Mutating a nanobody against a YCII-related domain

The target is a YCII-related domain-containing protein from the fungal order Helotiales, possibly just one domain of it. The nanobody's site combines short helices with neighbouring loops. All structures and binding effects described here are computed predictions, not measurements.

Target sequence: MAEQDASPLRKFESSKMQLEWIVLVEDFPGKELERLDVRHKHVEHVEPRLDPETGVYKMGGIFLHEAPKEGEAMKIRDVASVIKANSAEEALEEVKLDPYYTHGIWDPSTIKIFPFICAVRNPGGYHVRKP

Starting nanobody: QVQLQESGGGLVQPGGSLRLSCAASGSLRSLSFVGWYRQPPGKQREWVATILDNGRLQYADSVKGRFAISRDNAKNTVYLQMNDLKPEDTAVYYCNALLSIGLSWGQGTQVTVSS

Backbone model:
């Protein structure tokens, strides 16, 4: 029987939990129009990476400069994602493959990568409002 | 641990020129990304210029045509040539590099443009 863990320290066991990485990236200023031109390439790049079985992207979305207000335009920073990878370096290489990186949309000085252990994840696909 | 070292700052008259250097200390053989950023007095840090892994160069609108970023691969050093300097270019200039093990910032170099 494994020890009862009432302590503040929990051991990492790769057989029981998956190592993932929170990735945050912001855009260079003034890249709104160029980002729109590149968006098609970004979508094509990301789509196969969303596969539930084989894809490295486990969560993705935008993060904001401030909480949004009803009816107002969101003040977007850019992407927040959770990526399956074996190391911070591997996660960074995935970021560098994105067309937003290679076309100079993402400001690399803003990249933040944090190791992450997911405690809760709802099963299924995207939370998308359907008609 | 790799550290970045900026150099080349100083006091210059409007219209003058300076060249800033960014070199990594230690065993650095390539830079993946180098960006120049500046913090004017009393203002937030702002982006100036970038050279990406693939050689793409980018400049903030405020410095286009006046500043030029370049790279010396033999020295693993990136330069920022600043021409036609203006009082609004006064700032502490920082370089930032994306290395194989993470992001690193230098300590900064002061550029003062004063009539």
């Amino acid at each position: 029987m494994a020890e009862q863990d009432a302590s503040p320290l929990r051991k990492f066991e790769s057989s029981k939990m998956q190592l993932e990485w929170i990735v945050l990236v912001e855009d260079f200023p003034g890249k709104e129009l160029e980002r729109l031109d590149v968006r098609h390439k970004h979508v094509e790049h990301v789509e196969p990476r969303l596969d539930p079985e084989t894809g490295v992207y486990k969560m993705g979305g935008i993060f904001l400069h401030e909480a949004p207000k009803e009816g107002e335009a969101m003040k977007i920073r850019d992407v927040a994602s959770v990526i399956k990878a074996n190391s911070a370096e591997e996660a960074l290489e995935e970021v560098k493959l994105d067309p937003y990186y290679t076309h100079g949309i993402w400001d690399p000085s803003t990249i933040k990568i944090f190791p992450f252990i997911c405690a809760v994840r709802n099963p299924g696909g995207y939370h998308v409002r359907k008609p | 641990q790799v550290q970045l070292q900026e150099s080349g700052g100083g006091l210059v008259q409007p219209g003058g020129s300076l060249r800033l250097s960014c070199a990594a200390s230690g065993s650095l053989r390539s830079l993946s990304f180098v960006g120049w950023y500046r913090q004017p007095p009393g203002k937030q840090r702002e982006w100036v210029a970038t050279i990406l892994d693939n050689g793409r160069l980018q400049y903030a609108d405020s410095v286009k045509g006046r500043f030029a970023i370049s790279r010396d691969n033999a020295k693993n050093t990136v330069y920022l040539q600043m021409n036609d300097l203006k009082p609004e270019d006064t700032a502490v200039y920082y370089c930032n590099a994306l290395l194989s093990i993470g992001l690193s910032w230098g300590q900064g170099t002061q550029v003062t443009v004063s009539s």

Numbering is sequential along each chain, not by an antibody scheme. At the start, the nanobody's CDR2 hydrogen-bonds to target Lys31 and the stretch from Tyr101 to Gly104. Framework Trp47 covers target Phe28 and Pro29, CDR1 meets target Pro108, and CDR3 reaches target Leu92 and Ser109. Every mutation is in the nanobody and is made on the current lead, the best design so far.

1. The first step puts alanine in place of Phe33 (CDR1), histidine in place of Gln58 (CDR2) and isoleucine in place of Ser100 (CDR3). It is predicted to be very harmful, and the starting design stays. Phe33 lay against target Pro108, and Gln58 hydrogen-bonded to target Lys31 and the Gly104 backbone. The variant cannot be placed reliably, so no single mutation can be blamed.

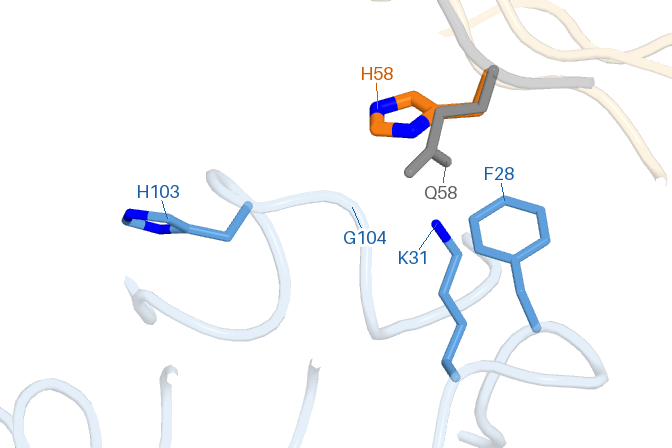
Histidine in place of Gln58, overlaid on the earlier pose near target Phe28, Lys31 and Gly104, with the old side chain gray, the new orange and target residues blue. Here and below, any dashes link polar atoms that lie close in one sampled model; the text goes by what most predictions agree on, which may be fewer bonds.

2. With glutamate in place of Asn54 (CDR2) and phenylalanine in place of Leu103 (CDR3), the design is far inferior by the score. Asn54 hydrogen-bonded to the target Thr102 backbone, and Leu103 rested on target Ser109. Glutamate cannot donate a hydrogen bond as an amide does, which may matter, but there is no dependable pose to check.

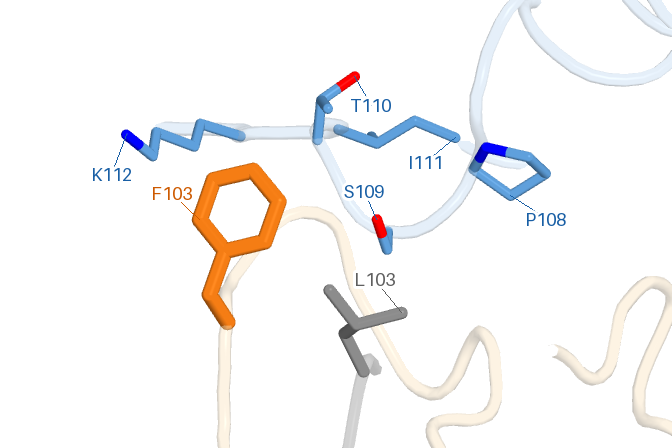
Phenylalanine in place of Leu103, overlaid on the earlier pose near target Pro108, Ser109 and Ile111.

3. Methionine in place of Leu98 and valine in place of Ile101, both in CDR3, are predicted to be helpful and give a new lead. Met98 keeps target Leu92 but releases Tyr101. Ile101 only grazed target Glu89, whereas Val101 settles against target Ala88 and Leu92, a plausible nonpolar match. The nanobody's Ser32 backbone gains a hydrogen bond to target Tyr101, while framework Tyr37 loses target Asp107.

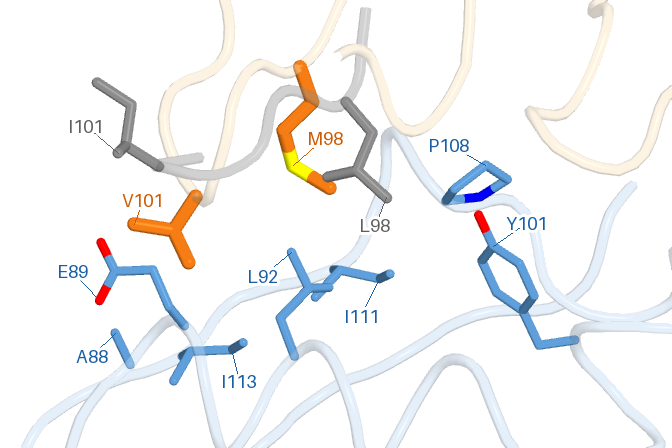
Methionine in place of Leu98 and valine in place of Ile101, with target Ala88, Leu92 and Tyr101.

4. Next come valine in place of Ser32, lysine in place of Arg56 and valine in place of Gln58. The result is superior by the score, and all three are carried forward. Val32 gives up a hydrogen bond to target Lys96 and leans on Tyr101. Lys56 loses arginine's bond to the target Thr102 backbone but lies along His103 and Gly104. Val58 retains only target Phe28. Nonpolar packing seems to outweigh the lost bonds, even with nanobody Lys64 now near the like-charged target Lys31.

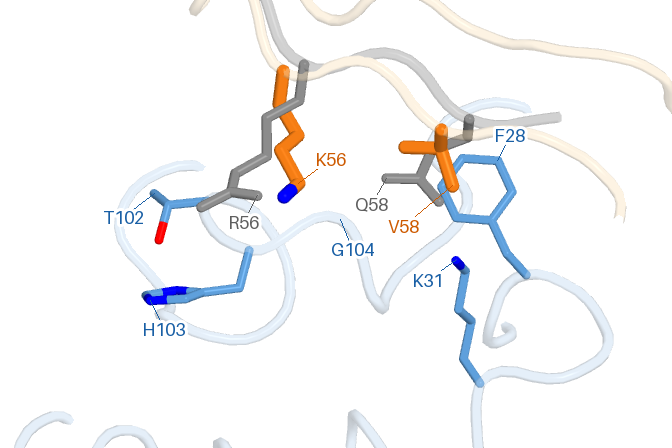
Valine in place of Gln58 and lysine in place of Arg56, with target Phe28, Lys31 and His103.

5. Serine in place of Asn54, histidine in place of Lys56 and tyrosine in place of Leu103 are predicted to be strongly harmful. Ser54 loses asparagine's light touch on target Tyr101 and Thr102, and His56 keeps target His103 but not Gly104. Tyr103 adds hydrogen bonds to the target backbone at Pro108 and Ile111, which evidently do not save the combination.

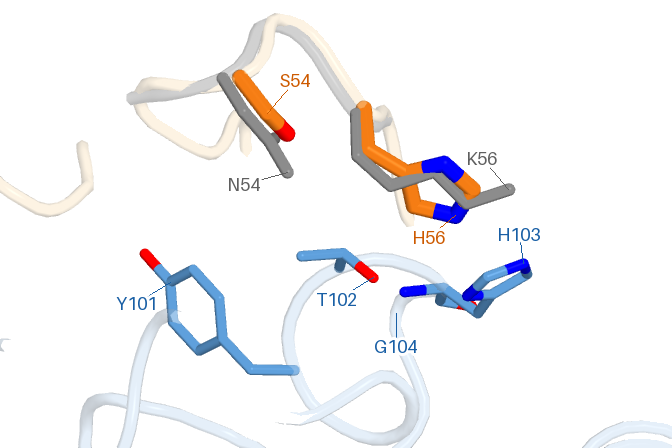
Histidine in place of Lys56 and serine in place of Asn54, with target Thr102, His103 and Gly104.

6. Leucine in place of Thr50, with serine in place of Asn54, is much inferior by the score. No trustworthy pose emerges. Thr50, in CDR2, sits against target Phe28, where a larger residue may not fit, though the serine could equally be responsible.

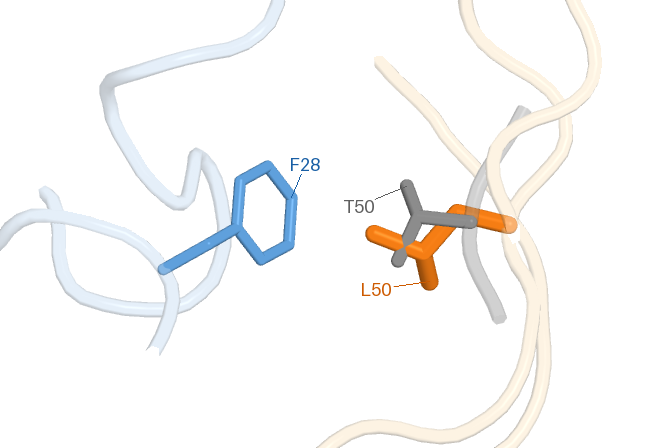
Leucine in place of Thr50, with target Phe28.

7. This step has leucine in place of Val58, histidine in place of Tyr59 and methionine in place of Leu103. It is predicted to be harmful. Leu58 reaches target Gly104 as well as Phe28, and Met103 sits more fully on target Ser109. His59 loses only a faint contact with target Lys31, so the contacts hardly explain the decline.

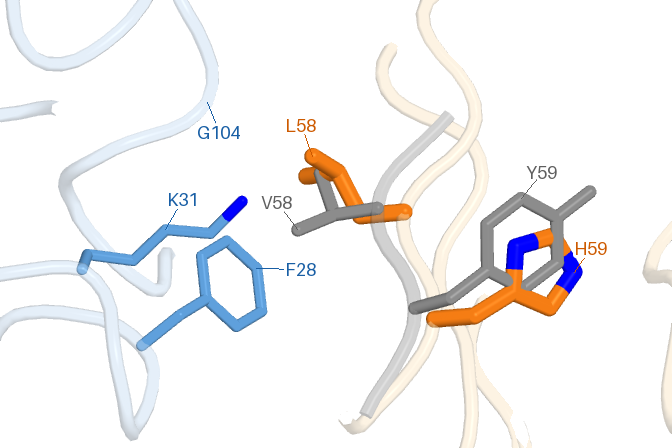
Leucine in place of Val58 and histidine in place of Tyr59, with target Phe28, Lys31 and Gly104.

8. Tryptophan in place of Phe33 and phenylalanine in place of Tyr59 give a design that is inferior by the score. Trp33 covers the same target Pro108 and Ser109, and Phe59 still just brushes target Lys31. The larger ring finds no new partner, but the cause of the loss is unclear.

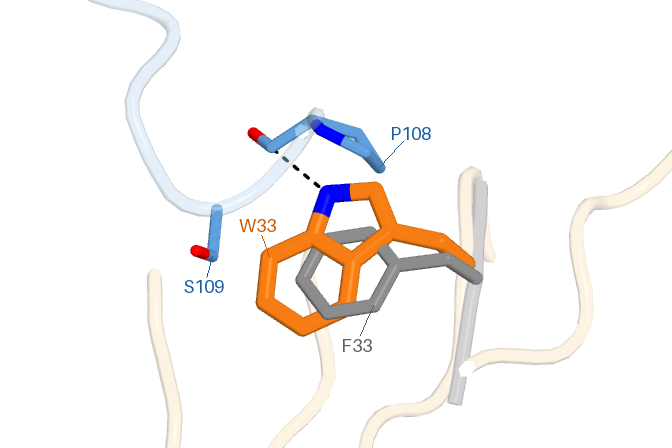
Tryptophan in place of Phe33, with target Pro108 and Ser109.

9. Leucine in place of Val58 returns with tryptophan in place of Met98, and the pair is predicted to be very harmful. Leu58 again adds target Gly104, and Trp98 extends from target Leu92 to Ile111 and Ile113. The wider contact does not account for the result, though the rigid indole may be hard to accommodate.

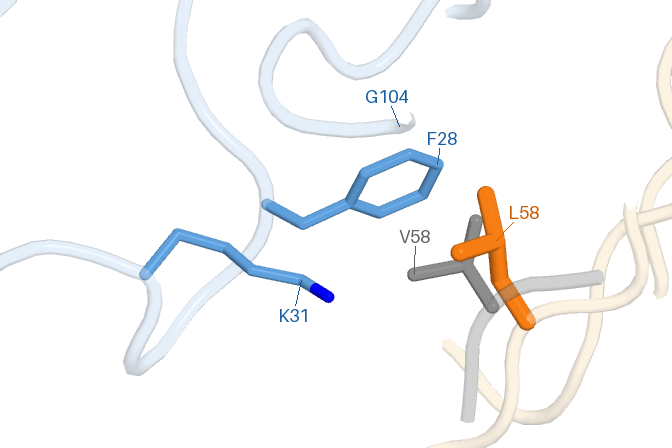
Leucine in place of Val58, with target Phe28, Lys31 and Gly104.

10. With glutamate in place of Asp53 and phenylalanine in place of Tyr59, the design is inferior by the score. Glu53 preserves aspartate's salt bridge to target Lys96 and hydrogen bond to Tyr101, while the Phe59 backbone bonds to target Lys31. The longer acid may cost more to hold still, but Phe59 also featured in step 8.

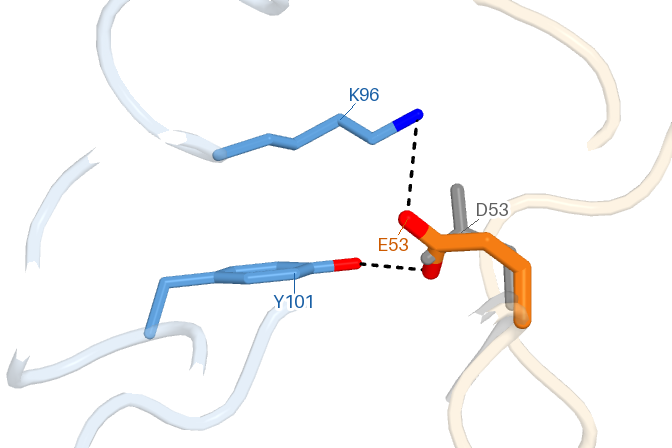
Glutamate in place of Asp53, with target Lys96 and Tyr101.

11. Phenylalanine in place of Val32 and isoleucine in place of Thr50 are predicted to be severely harmful. The model cannot settle on a binding mode. Both enlarge residues already touching target rings, Tyr101 and Phe28 respectively, so crowding is a reasonable guess.

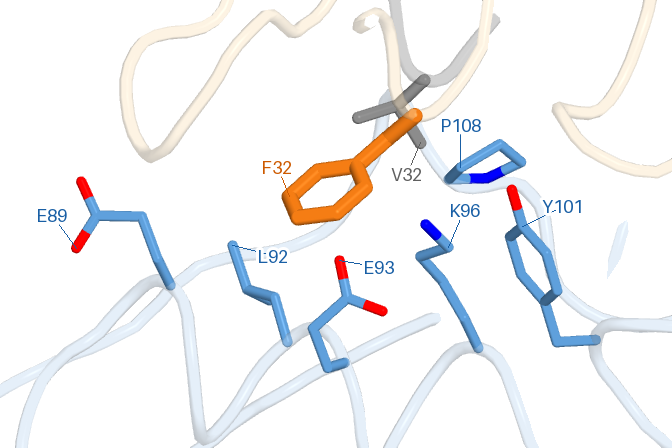
Phenylalanine in place of Val32, with target Leu92, Lys96 and Tyr101.

12. Leucine in place of Phe33, together with aspartate in place of Asn54, is far inferior by the score, with no reliable pose. The step removes the ring over target Pro108 and Ser109 and puts a second acid beside nanobody Asp53. Their effects cannot be separated.

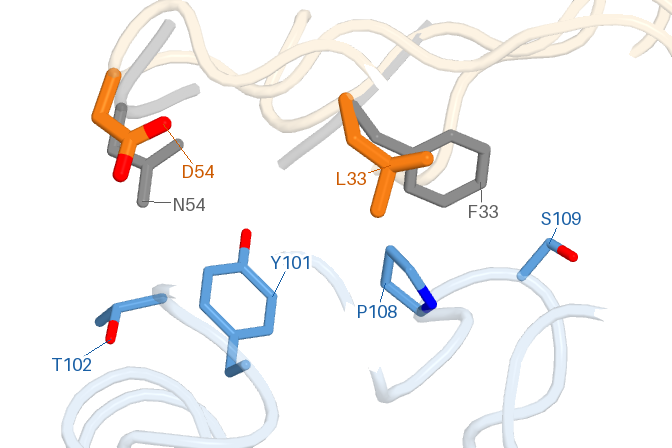
Leucine in place of Phe33 and aspartate in place of Asn54, overlaid on the earlier pose near target Thr102 and Pro108.

13. Tyrosine in place of Leu52 (CDR2) and glutamine in place of Leu103 are predicted to be strongly harmful. Leu52 touched target Tyr101 and Pro108. Tyr52 adds target Phe28 and Gly104 and bonds to the Trp106 backbone, while Gln103 bonds to the target Ser109 backbone. Burying these polar groups may cost more than their bonds repay.

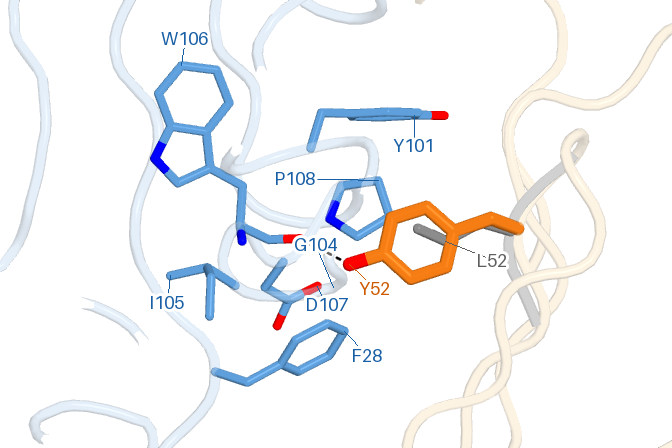
Tyrosine in place of Leu52, with target Phe28, Tyr101, Trp106 and Pro108.

14. Leucine in place of Asp53 and arginine in place of Ser100 leave the design much inferior by the score, and its placement uncertain. Ser100 had only skimmed target Glu89 and Leu92. Leucine can make neither of aspartate's polar links to target Lys96 and Tyr101, which makes it the likelier culprit.

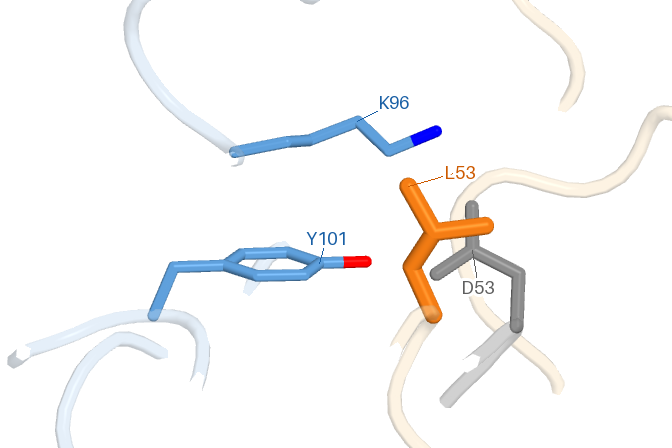
Leucine in place of Asp53, overlaid on the earlier pose near target Lys96 and Tyr101.

15. Histidine in place of Asn54, proline in place of Val58 and tryptophan in place of Ser100 are predicted to be very harmful. No credible complex results. Proline could distort the strand facing target Phe28, and the other two add bulk where contact was slight.

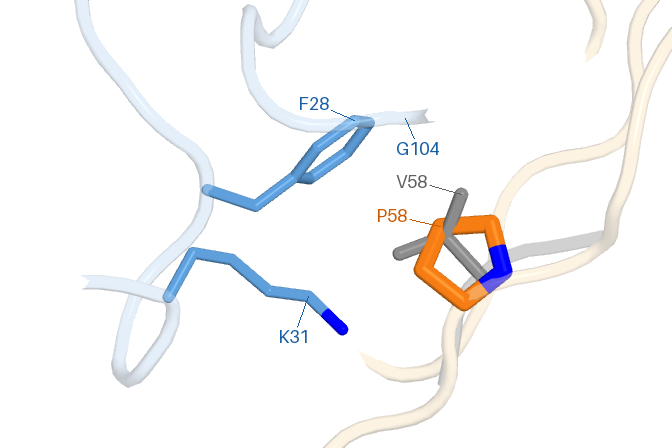
Proline in place of Val58, overlaid on the earlier pose near target Phe28 and Lys31.

16. With glycine in place of Leu52 and leucine in place of Tyr59, the design is far inferior by the score and has no secure pose. Tyr59 scarcely met target Lys31, but glycine removes the side chain against target Tyr101 and Pro108, probably leaving a gap.

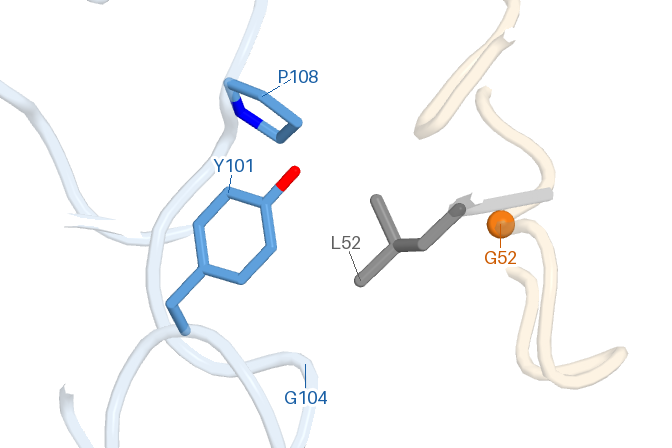
Glycine in place of Leu52, with target Tyr101, Gly104 and Pro108.

17. Serine in place of Phe33 and valine in place of Leu52 are predicted to be helpful, and both enter the current lead. Ser33 keeps target Pro108 but lets go of Ser109, and Val52 holds both target Tyr101 and Pro108. Val32 loses its backbone bond to target Tyr101 but meets Lys96, and Met98 gains target Ser109 and Ile111. Together, the smaller side chains may let the surfaces seat more closely.

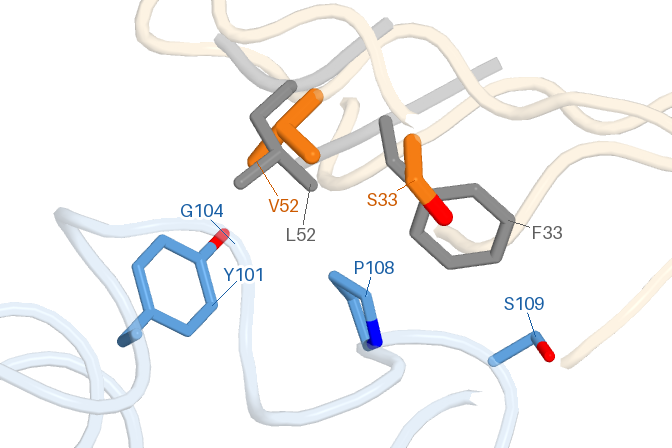
Valine in place of Leu52 and serine in place of Phe33, with target Tyr101, Pro108 and Ser109.

18. Leucine in place of Val52, with serine in place of Asn54, is inferior by the score. Leu52 keeps target Pro108 but loses Tyr101, and Ser54 makes no lasting contact. Val32 also leaves target Lys96, and Met98 leaves target Ile111. This fits the closer seating suggested for valine, although the serine confounds the comparison.

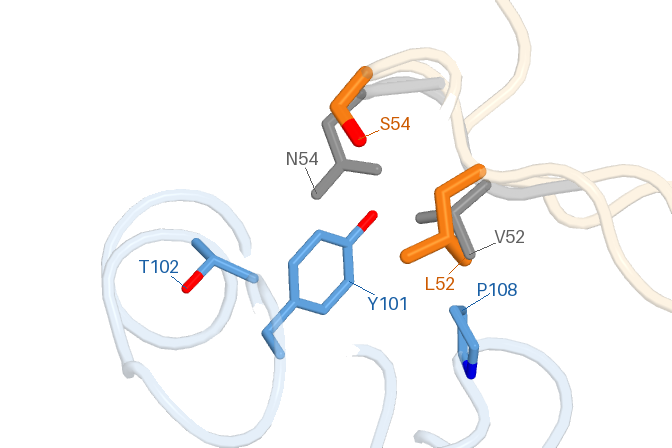
Leucine in place of Val52 and serine in place of Asn54, with target Tyr101, Thr102 and Pro108.

The best design is the lead from step 17, combining the mutations of steps 3, 4 and 17. It is far superior to the start by the score, and its interface is predicted with confidence.

Final nanobody: QVQLQESGGGLVQPGGSLRLSCAASGSLRSLVSVGWYRQPPGKQREWVATIVDNGKLVYADSVKGRFAISRDNAKNTVYLQMNDLKPEDTAVYYCNAMLSVGLSWGQGTQVTVSS

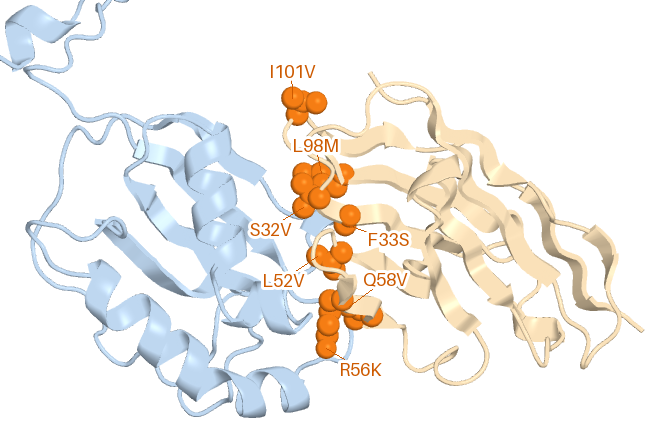
The final complex, with the target pale blue, the nanobody pale orange and the mutated side chains as orange spheres.

Against this target, the predictions favor compact side chains around its exposed rings. Nanobody Val32, Ser33 and Val52 cover target Tyr101 and Pro108, while Thr50 and Val58 join Trp47 on target Phe28. Position 53 appears to want a short acid for target Lys96 and Tyr101. Flexible chains suit the flanks, with Lys56 along target His103 and Gly104, and Met98 on target Ser109 and Ile111. Nanobody Tyr37 and Tyr59 add hydrogen bonds to target Ser109 and Lys31.

The predictions disfavor large aromatics at nanobody positions 32, 52 and 98, larger residues at 50, and glycine at 52. They also favor keeping Asn54, Tyr59, Ser100 and Leu103, since every variant replacing one fared worse. Mutations always came in groups, so these preferences are inferences, and extra contacts alone are a poor guide to predicted binding.